User: What surface of the target does this nanobody cover?

Reply: It covers a mostly helical patch on the substrate-binding subunit of an HI0074 family nucleotidyltransferase from a Bdellovibrionales bacterium, where exposed nonpolar side chains lie among polar and charged ones. All structures and outcomes here are computed, not measured.

User: The target sequence is: MAKVSLIEYEKALSTLNESLELYRNSGSGSVEQRAFRDTCIQRFEFCVELAWKVSKKVMGTGSTAPKMVIREMAQNNFIDNPQLWLSFVDARNKSSHTYDEDIAAEVFTVVKMFPQEGVRLLESLKAR
The starting nanobody is: EVQLVESGGGLVQAGGSLRLSCVASGITVGKVPLAWYRQPPGNERDWVATIEKRKTNYADSVKGRFTVSRDNAKNTLYLQMNSLEPEDTATYYCWDITNDIWGQGTLVTVSS

A model of the two together, with the target as the first chain:
């Protein structure tokens, strides 16, 4: 009986939080802040990928579409806010277009909302 | 300087309604993403709703009962809360996500 490891997901959350802290501590409008924002977006993408994939493994579901897995996560009480999680997937899908400043700003708005929900999922997964 | 001031909280019986206001300065309400969060006594802040451009999203616990709207002339974001339940008891905050600015909150108490 193999346990599903949460270590990689937990580390990804920690790394994302480190980059968000760097962003907050950088000068508003600076080149450094924009670089930190881009780093936050990249780490957010990784967090979202790991979140639904590790949840899929814990649930033992055959679903391969991220949004279907998100809905199953809600059905199994791993998350309380499926609409917010669906927006995280949408933001991840848009991240390949963050060369566009408007899209980057839009995605980053969602990135700022993610850490609390990401940690809540980790806690729910650990309790199972 | 961005400032957000919530108001409209109070004591209401279960099944009742309240409308919360978030008056903004330093930003234009219609042009920036804003969110409503709430903090039940002794708990962390919980997401309630987000408004970005013309899209609104709601937490499942409030969908169908709460409505976000705005008045651009008054630079104000509203949260209309209907069919209130004791579980809705919380301090309600608006959040300017881009600038990471929170209001000071307005307390809503729903009695059974």
């Amino acid at each position: 009986m193999a346990k599903v490891s949460l270590i990689e997901y937990e580390k990804a959350l920690s790394t994302l939080n480190e980059s968000l802290e760097l962003y907050r501590n950088s000068g508003s409008g600076s080149v450094e802040q924009r670089a930190f924002r881009d780093t936050c977006i990249q780490r957010f993408e990784f967090c979202v990928e790991l979140a639904w994939k590790v949840s899929k493994k814990v649930m033992g579901t055959g679903s391969t579409a991220p949004k279907m897995v998100i809905r199953e996560m809600a059905q199994n009480n791993f998350i309380d806010n499926p609409q917010l999680w669906l927006s995280f997937v949408d933001a991840r899908n848009k991240s390949s277009h963050t060369y566009d400043e408007d899209i980057a700003a839009e995605v980053f708005t969602v990135v700022k909302m993610f850490p609390q929900e990401g940690v809540r999922l980790l806690e729910s997964l650990k309790a199972r | 300087e961005v400032q957000l001031v919530e108001s409209g909280g109070g004591l209401v019986q279960a099944g009742g309604s309240l409308r919360l206001s978030c008056v903004a300065s330093g930003i234009t309400v219609g042009k920036v993403p804003l969110a409503w969060y709430r903090q039940p006594p002794g708990n962390e802040r919980d997401w309630v709703a987000t408004i970005e451009k013309r899209k609104t999203n709601y937490a499942d616990s409030v969908k169908g009962r709460f409505t976000v709207s705005r008045d651009n002339a008054k630079n104000t974001l509203y949260l209309q809360m209907n069919s209130l339940e004791p579980e809705d008891t919380a301090t309600y905050y608006c959040w300017d996500i881009t600038n990471d600015i929170w209001g000071q909150g307005t307390l809503v108490t729903v009695s059974s």
Where do they meet?

Reply: Numbering runs sequentially along each chain, without an antibody scheme. The binder's framework does much of the work: Glu44 and Asp46 form salt bridges with target Arg120, the Arg45 backbone hydrogen-bonds to target Gln116 and Arg120, and Tyr37 and Trp47 rest on target Met113, with Trp47 also reaching Asn81 and Leu84. Pro33 in CDR1 lies against target Thr109. In CDR3, Trp95 and Ile97 cover target Lys112 and Met113, and the backbones of Ile97 and Thr98 hydrogen-bond to that lysine.

User: Each step changes the running best binder. What does p.Thr98Leu + p.Asp100Ser do?

Reply: It is expected to reduce affinity sharply. In CDR3, Thr98 bonds to target Lys112 through its backbone, while Asp100 grazes target Arg24 and Lys112. The variant has no reliable pose, so neither substitution can be singled out.

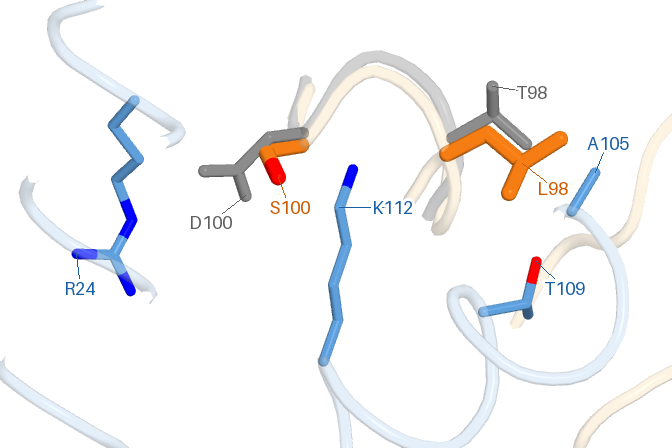
Here p.Thr98Leu + p.Asp100Ser is overlaid on the earlier pose near target Arg24 and Lys112, with old side chains gray, new ones orange and target residues blue. Only one of the repeated predictions is pictured each time, with dashes for its possible hydrogen bonds; the discussion ignores those that don't recur across predictions.

User: And p.Pro33Leu + p.Trp95Phe?

Reply: A large drop in affinity is expected. Binder Pro33 sits on target Thr109, and Trp95 spans target Lys112 and Met113. A smaller ring at 95 may cover less, but the variant cannot be placed with confidence.

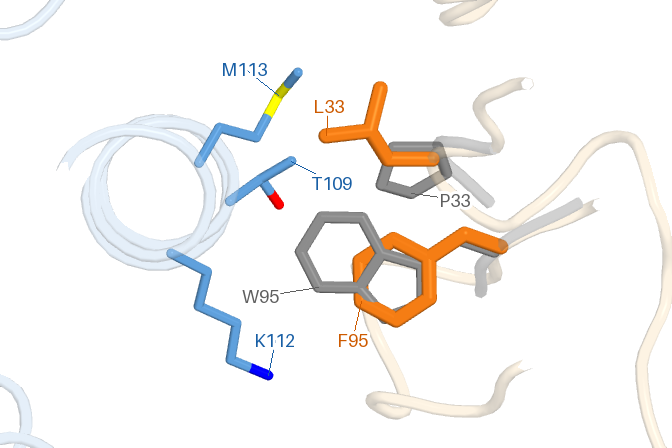
The pair p.Pro33Leu + p.Trp95Phe is overlaid on the earlier pose by target Thr109, Lys112 and Met113.

User: What about p.Glu52Met + p.Asn57Thr in CDR2?

Reply: This is expected to enhance affinity, and becomes the running best. Glu52 only brushes target Glu106, whereas Met52 settles against target Thr109. Asn57 skims target Ser87, and Thr57 has no lasting contact. Trading an acid near another acid for nonpolar packing plausibly helps, though the substitutions are not separated.

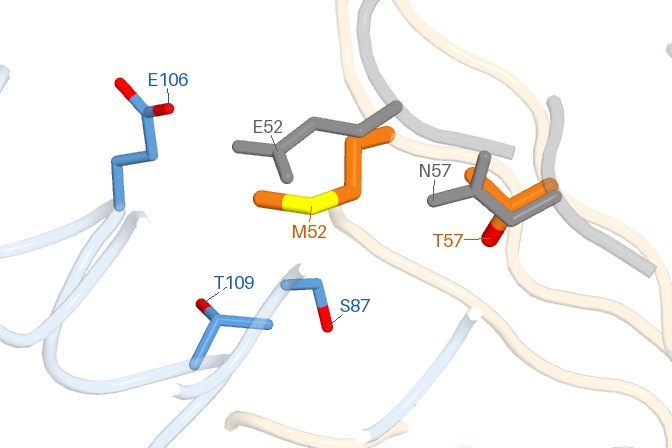
The pair p.Glu52Met + p.Asn57Thr appears with target Ser87, Glu106 and Thr109.

User: How does p.Met52Leu + p.Ile97Leu fare?

Reply: Expected affinity falls steeply, and no dependable pose emerges. Binder Met52 and Ile97 both lean on target Thr109, and Ile97 also holds target Lys112. Leucine keeps both sites nonpolar, so shape may matter at one or both.

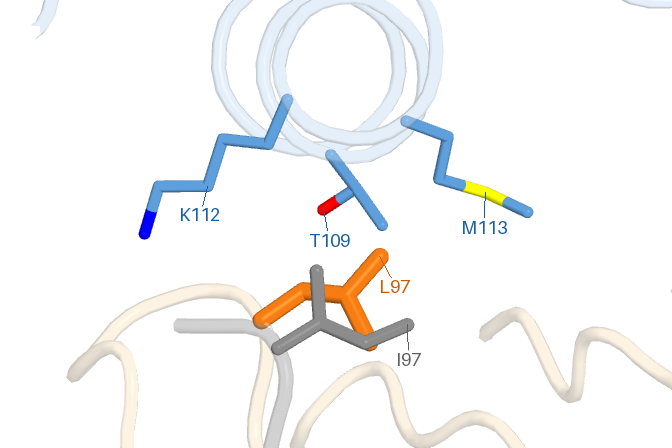
This shows p.Ile97Leu beside target Thr109, Lys112 and Met113.

User: And p.Thr50Ser + p.Ile97Phe?

Reply: The pair is expected to reduce affinity greatly. Thr50 in CDR2 touches target Met113, and serine removes its methyl group, while phenylalanine adds bulk where Ile97 meets target Thr109 and Lys112. The new contacts are too uncertain to read.

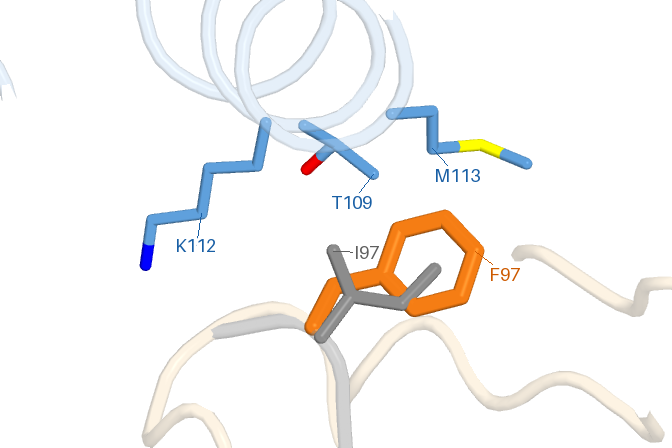
Here p.Ile97Phe is overlaid on the earlier pose near target Thr109, Lys112 and Met113.

User: What comes of p.Ile97Tyr + p.Asn99Pro?

Reply: Again a large loss of affinity is expected, without a credible pose. Ile97's packing and backbone bond to target Lys112 are at stake, while Asn99 hardly reaches that lysine. Every replacement of Ile97 fares badly, suggesting a close fit, but each has an accompanying substitution.

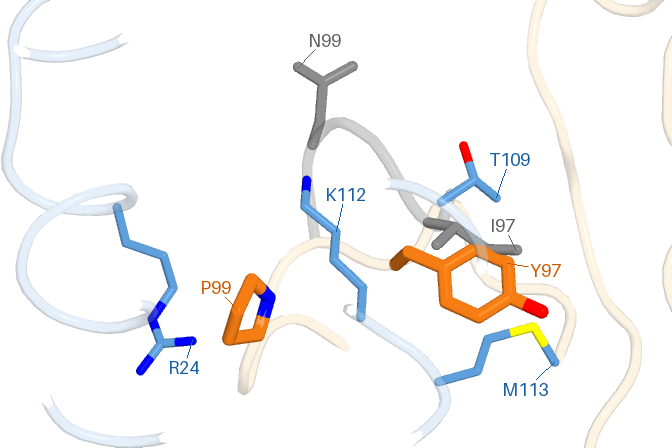
The pair p.Ile97Tyr + p.Asn99Pro is overlaid on the earlier pose by target Thr109, Lys112 and Met113.

User: And p.Tyr58Glu + p.Asp100Ser?

Reply: It is expected to reduce affinity severely, leaving the pose unresolved. Tyr58 in CDR2 only grazes target Gln83, as Asp100 does target Arg24. Such light contacts do not explain the loss.

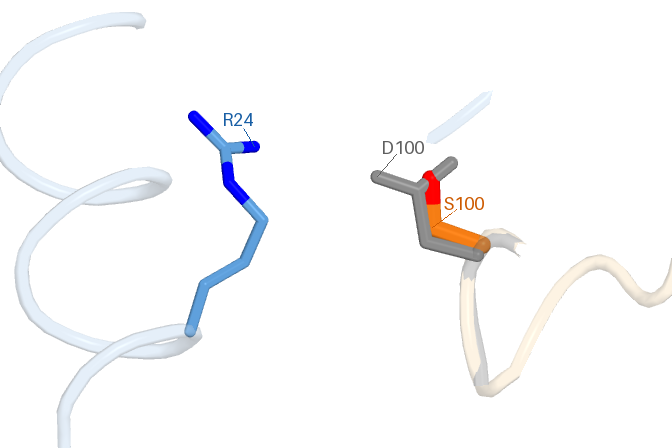
Here p.Asp100Ser is overlaid on the earlier pose beside target Arg24.

User: What does p.Pro33Leu + p.Ala59Ser give?

Reply: Much lower expected affinity, and no trustworthy pose. Pro33 rests on target Thr109, while Ala59 in CDR2 scarcely meets target Asn81. Leu33 features in both this loss and an earlier one, so it may be too bulky, although it never appears alone.

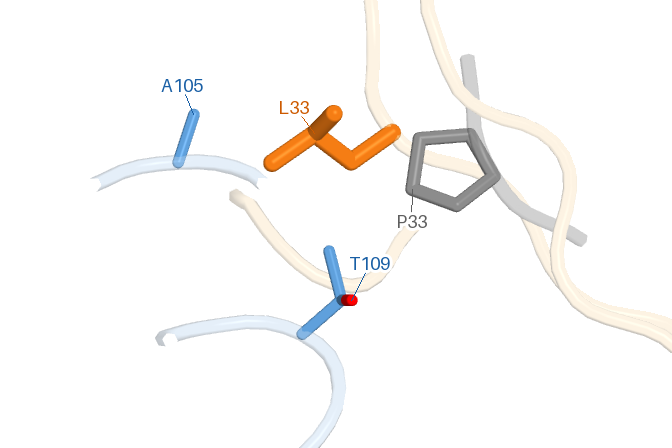
This shows p.Pro33Leu near target Ala105 and Thr109.

User: How about p.Thr28Asp + p.Lys55Tyr?

Reply: These are expected to enhance affinity, and both join the running best. CDR1 position 28 makes no steady contact before or after. In CDR2, Tyr55 just reaches target Glu106, where Lys55 had no stable partner. Elsewhere, binder Tyr37 gains packing on target Met113, and binder Asp46 approaches the like-charged target Glu117. The contacts offer no clear cause.

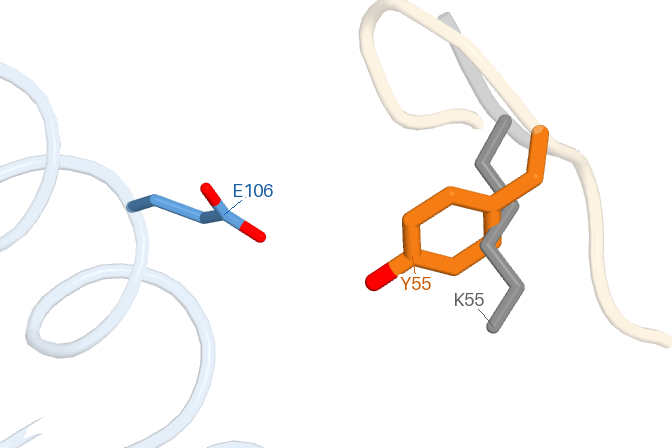
This shows p.Lys55Tyr next to target Glu106.

User: And p.Asn99Tyr + p.Asp100Tyr?

Reply: A steep fall in affinity is expected. Asn99 has no steady partner and Asp100 only skims target Arg24. Two large rings might disturb CDR3, but there is no reliable pose to confirm that.

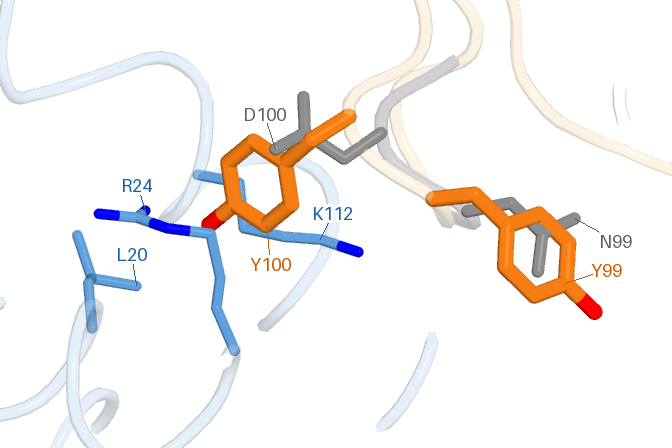
The pair p.Asn99Tyr + p.Asp100Tyr appears with target Leu20, Arg24 and Lys112.

User: What happens with p.Thr57Leu + p.Asp100Gln?

Reply: It is expected to reduce affinity considerably. Leu57 brushes target Ser87 where Thr57 had no steady contact, and Gln100 turns Asp100's light touch on target Arg24 into a hydrogen bond. However, Ile97 loses its backbone bond to target Lys112, and Tyr37 leaves target Met113. Those losses may outweigh both the new bond and the end of Asp46's approach to target Glu117.

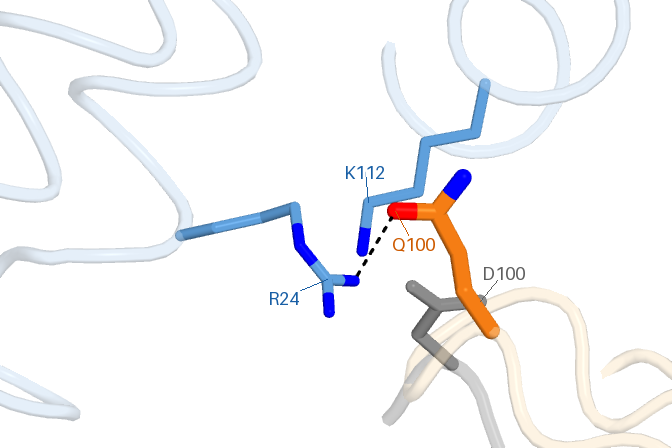
This shows p.Asp100Gln with target Arg24 and Lys112.

User: And p.Pro33Ser alone?

Reply: Serine is expected to enhance affinity, and is carried forward. It keeps proline's packing on target Thr109 and adds a hydrogen bond to it. Binder Trp47 also gains contact with target Met113, and binder Met52 with target Glu106. A small hydroxyl-bearing side chain seems well matched to the threonine.

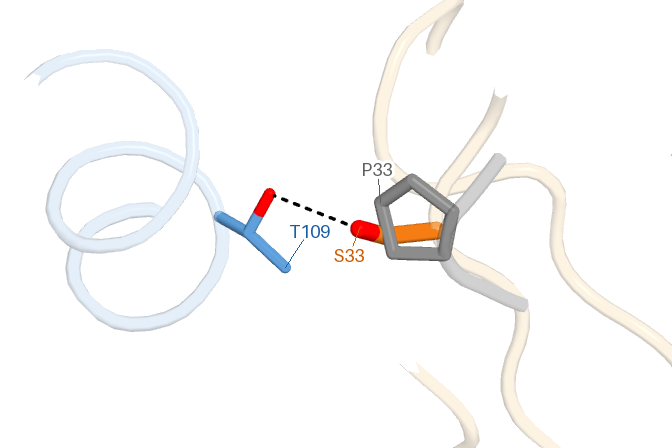
This shows p.Pro33Ser against target Thr109.

User: What about p.Thr50Tyr + p.Tyr55Gln?

Reply: Affinity is expected to rise, making this the running best. Thr50 reaches only target Met113, whereas Tyr50 spreads across target Leu84, Ser87 and Met113 and hydrogen-bonds to Ser87. Gln55 gives up the hydrogen bond that Tyr55 by now makes to target Glu106, but binder Lys53 forms a salt bridge there, and Glu44 packs closer to target Arg120. These gains apparently outweigh losing Ser33's hydrogen bond and the packing of Tyr37 and Trp47 on target Met113.

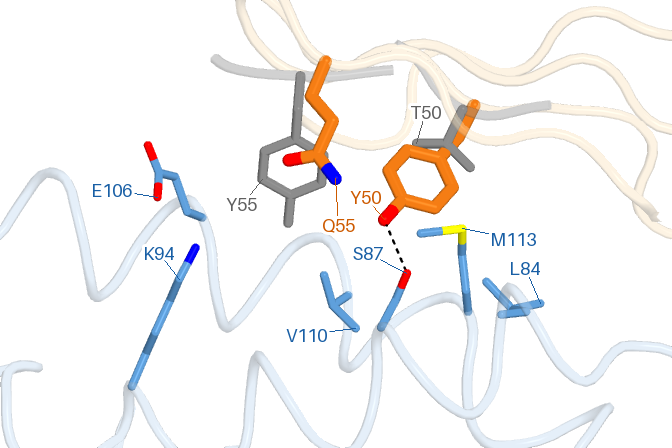
The pair p.Thr50Tyr + p.Tyr55Gln appears with target Leu84, Ser87, Glu106 and Met113.

User: And p.Asp100Glu?

Reply: It is expected to leave affinity about unchanged, so Asp100 stays. Aspartate only grazes target Arg24 and Lys112, while the longer glutamate lies against both and forms salt bridges with them. However, binder Glu44 loses packing on target Arg120, and Trp95 on target Met113, which may cancel the gain.

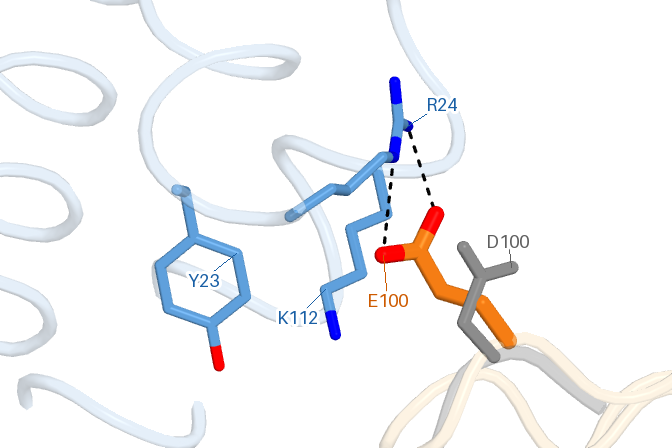
This shows p.Asp100Glu with target Tyr23, Arg24 and Lys112.

User: What does p.Met52Tyr do?

Reply: On its own, it is expected to reduce affinity sharply. Met52 now lies across target Glu106, Thr109 and Val110, and tyrosine keeps only Glu106. Other contacts shift: binder Ser33 regains its hydrogen bond, but Asp46 loses one to target Asn81. A flexible, unbranched chain probably follows this helix better than a rigid ring.

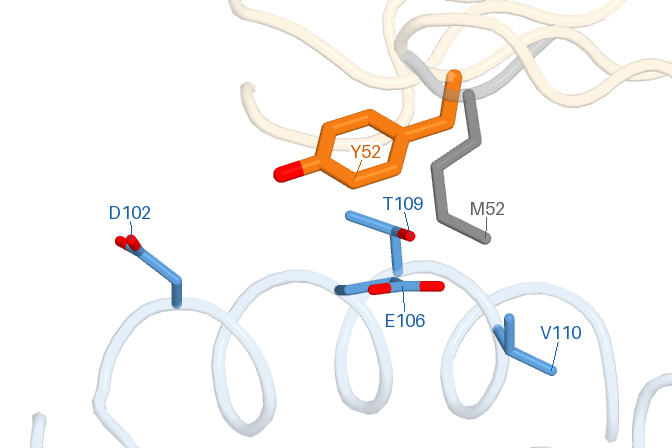
This shows p.Met52Tyr near target Glu106, Thr109 and Val110.

User: And p.Ser33His + p.Trp95Lys?

Reply: The expected loss of affinity is large, and the pose is uncertain. Histidine adds bulk where Ser33 meets target Thr109. Lysine replaces the ring covering target Lys112 and Met113 with a positive charge beside another. Either could be responsible.

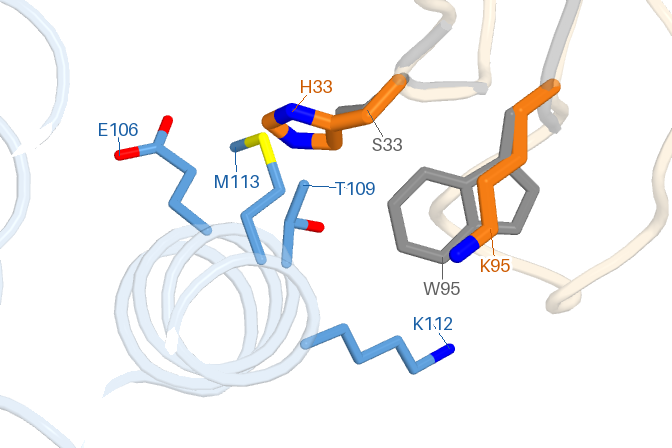
The pair p.Ser33His + p.Trp95Lys is overlaid on the earlier pose by target Thr109, Lys112 and Met113.

User: How does p.Tyr50Gln + p.Thr57Asn compare?

Reply: It is expected to reduce affinity. Gln50 keeps target Met113 but loses Tyr50's contacts with Leu84 and Ser87. Thr57 now rests on target Gln83, whereas Asn57 merely skims target Ser87. Binder Tyr37 returns to target Met113, but Lys53's salt bridge and Asp46's hydrogen bond disappear. The thinner coverage plausibly explains the decline.

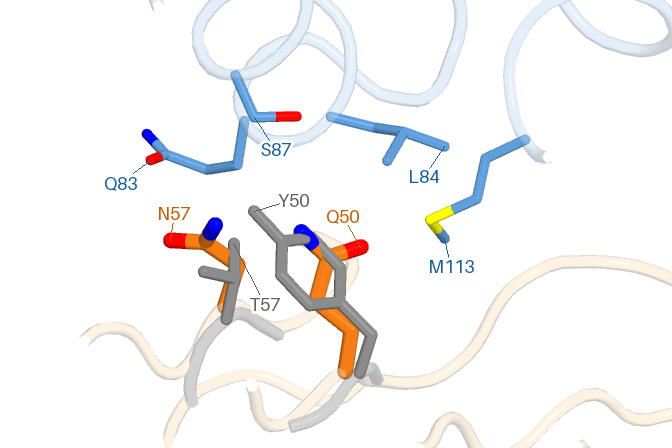
The pair p.Tyr50Gln + p.Thr57Asn appears with target Gln83, Leu84, Ser87 and Met113.

User: And p.Ser33Asn + p.Tyr50Phe?

Reply: Lower affinity is expected. Asn33 keeps serine's packing on target Thr109 and adds a hydrogen bond. Phe50 retains tyrosine's packing but cannot hydrogen-bond to target Ser87. That suggests the hydroxyl matters, though Asn33 could contribute to the loss.

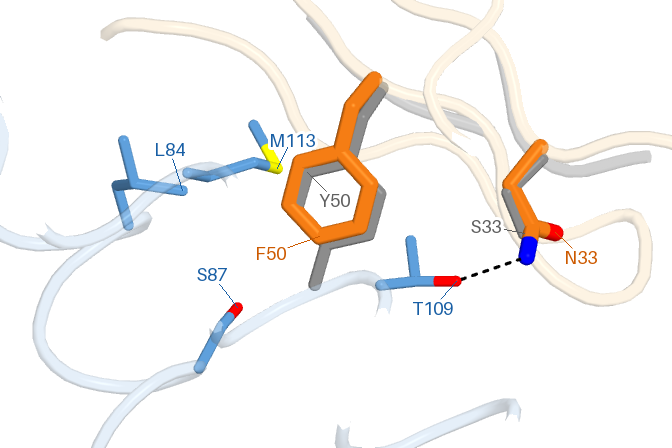
The pair p.Ser33Asn + p.Tyr50Phe appears with target Leu84, Ser87, Thr109 and Met113.

User: What about p.Ser33Asp + p.Lys53Tyr?

Reply: This is expected to reduce affinity greatly. Asp33 keeps the packing on target Thr109 and adds a hydrogen bond, but Tyr53 has no steady contact, forfeiting Lys53's salt bridge to target Glu106. Adding an acid and removing a base near that glutamate is probably unfavorable.

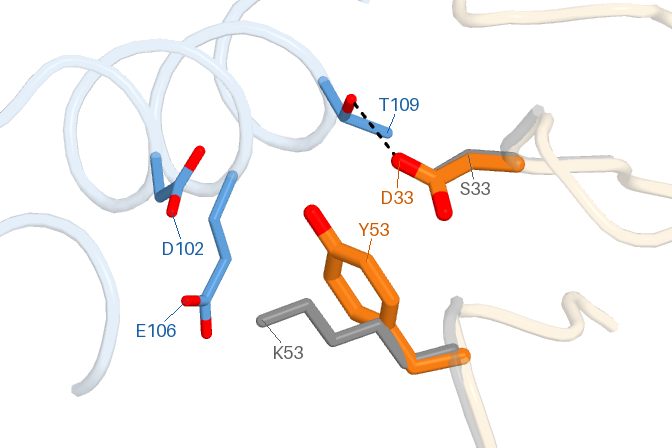
The pair p.Ser33Asp + p.Lys53Tyr appears with target Asp102, Glu106 and Thr109.

User: Which design comes out best overall?

Reply: The one reached with p.Thr50Tyr + p.Tyr55Gln. Relative to the start, it carries p.Thr28Asp + p.Pro33Ser + p.Thr50Tyr + p.Glu52Met + p.Lys55Gln + p.Asn57Thr. Its interface is confidently modelled, and its expected affinity is far higher.

Its sequence is: EVQLVESGGGLVQAGGSLRLSCVASGIDVGKVSLAWYRQPPGNERDWVAYIMKRQTTYADSVKGRFTVSRDNAKNTLYLQMNSLEPEDTATYYCWDITNDIWGQGTLVTVSS

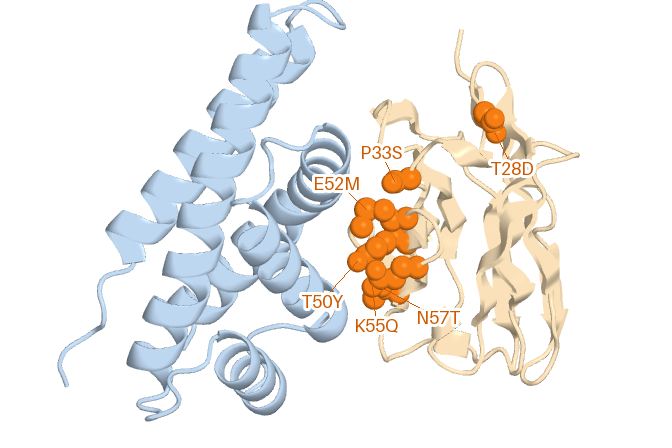
The whole final complex has the target pale blue, the binder pale orange and side chains differing from the start as orange spheres.

User: So what does this target want from a binder?

Reply: The predictions favor nonpolar cover over target Leu84, Thr109, Val110 and Met113, edged with polar partners. On the binder, that means tyrosine at 50, whose hydroxyl reaches target Ser87, flexible methionine at 52 and small serine at 33. Trp47 and Thr57 cover the area around target Gln83, while Trp95, Ile97 and the backbone of 97 and 98 hold target Lys112. Charges are best matched: Lys53 to target Glu106, and Glu44 and Asp46 to target Arg120, alongside the Arg45 backbone bonds, though those framework positions are never varied.

The predictions disfavor tyrosine at 52. On the evidence of paired substitutions only, they also disfavor bulk at 33, replacing Trp95 or Ile97, and losing the lysine at 53 or the acid at 100. An extra hydrogen bond or salt bridge is not enough to raise predicted affinity when contacts elsewhere give way.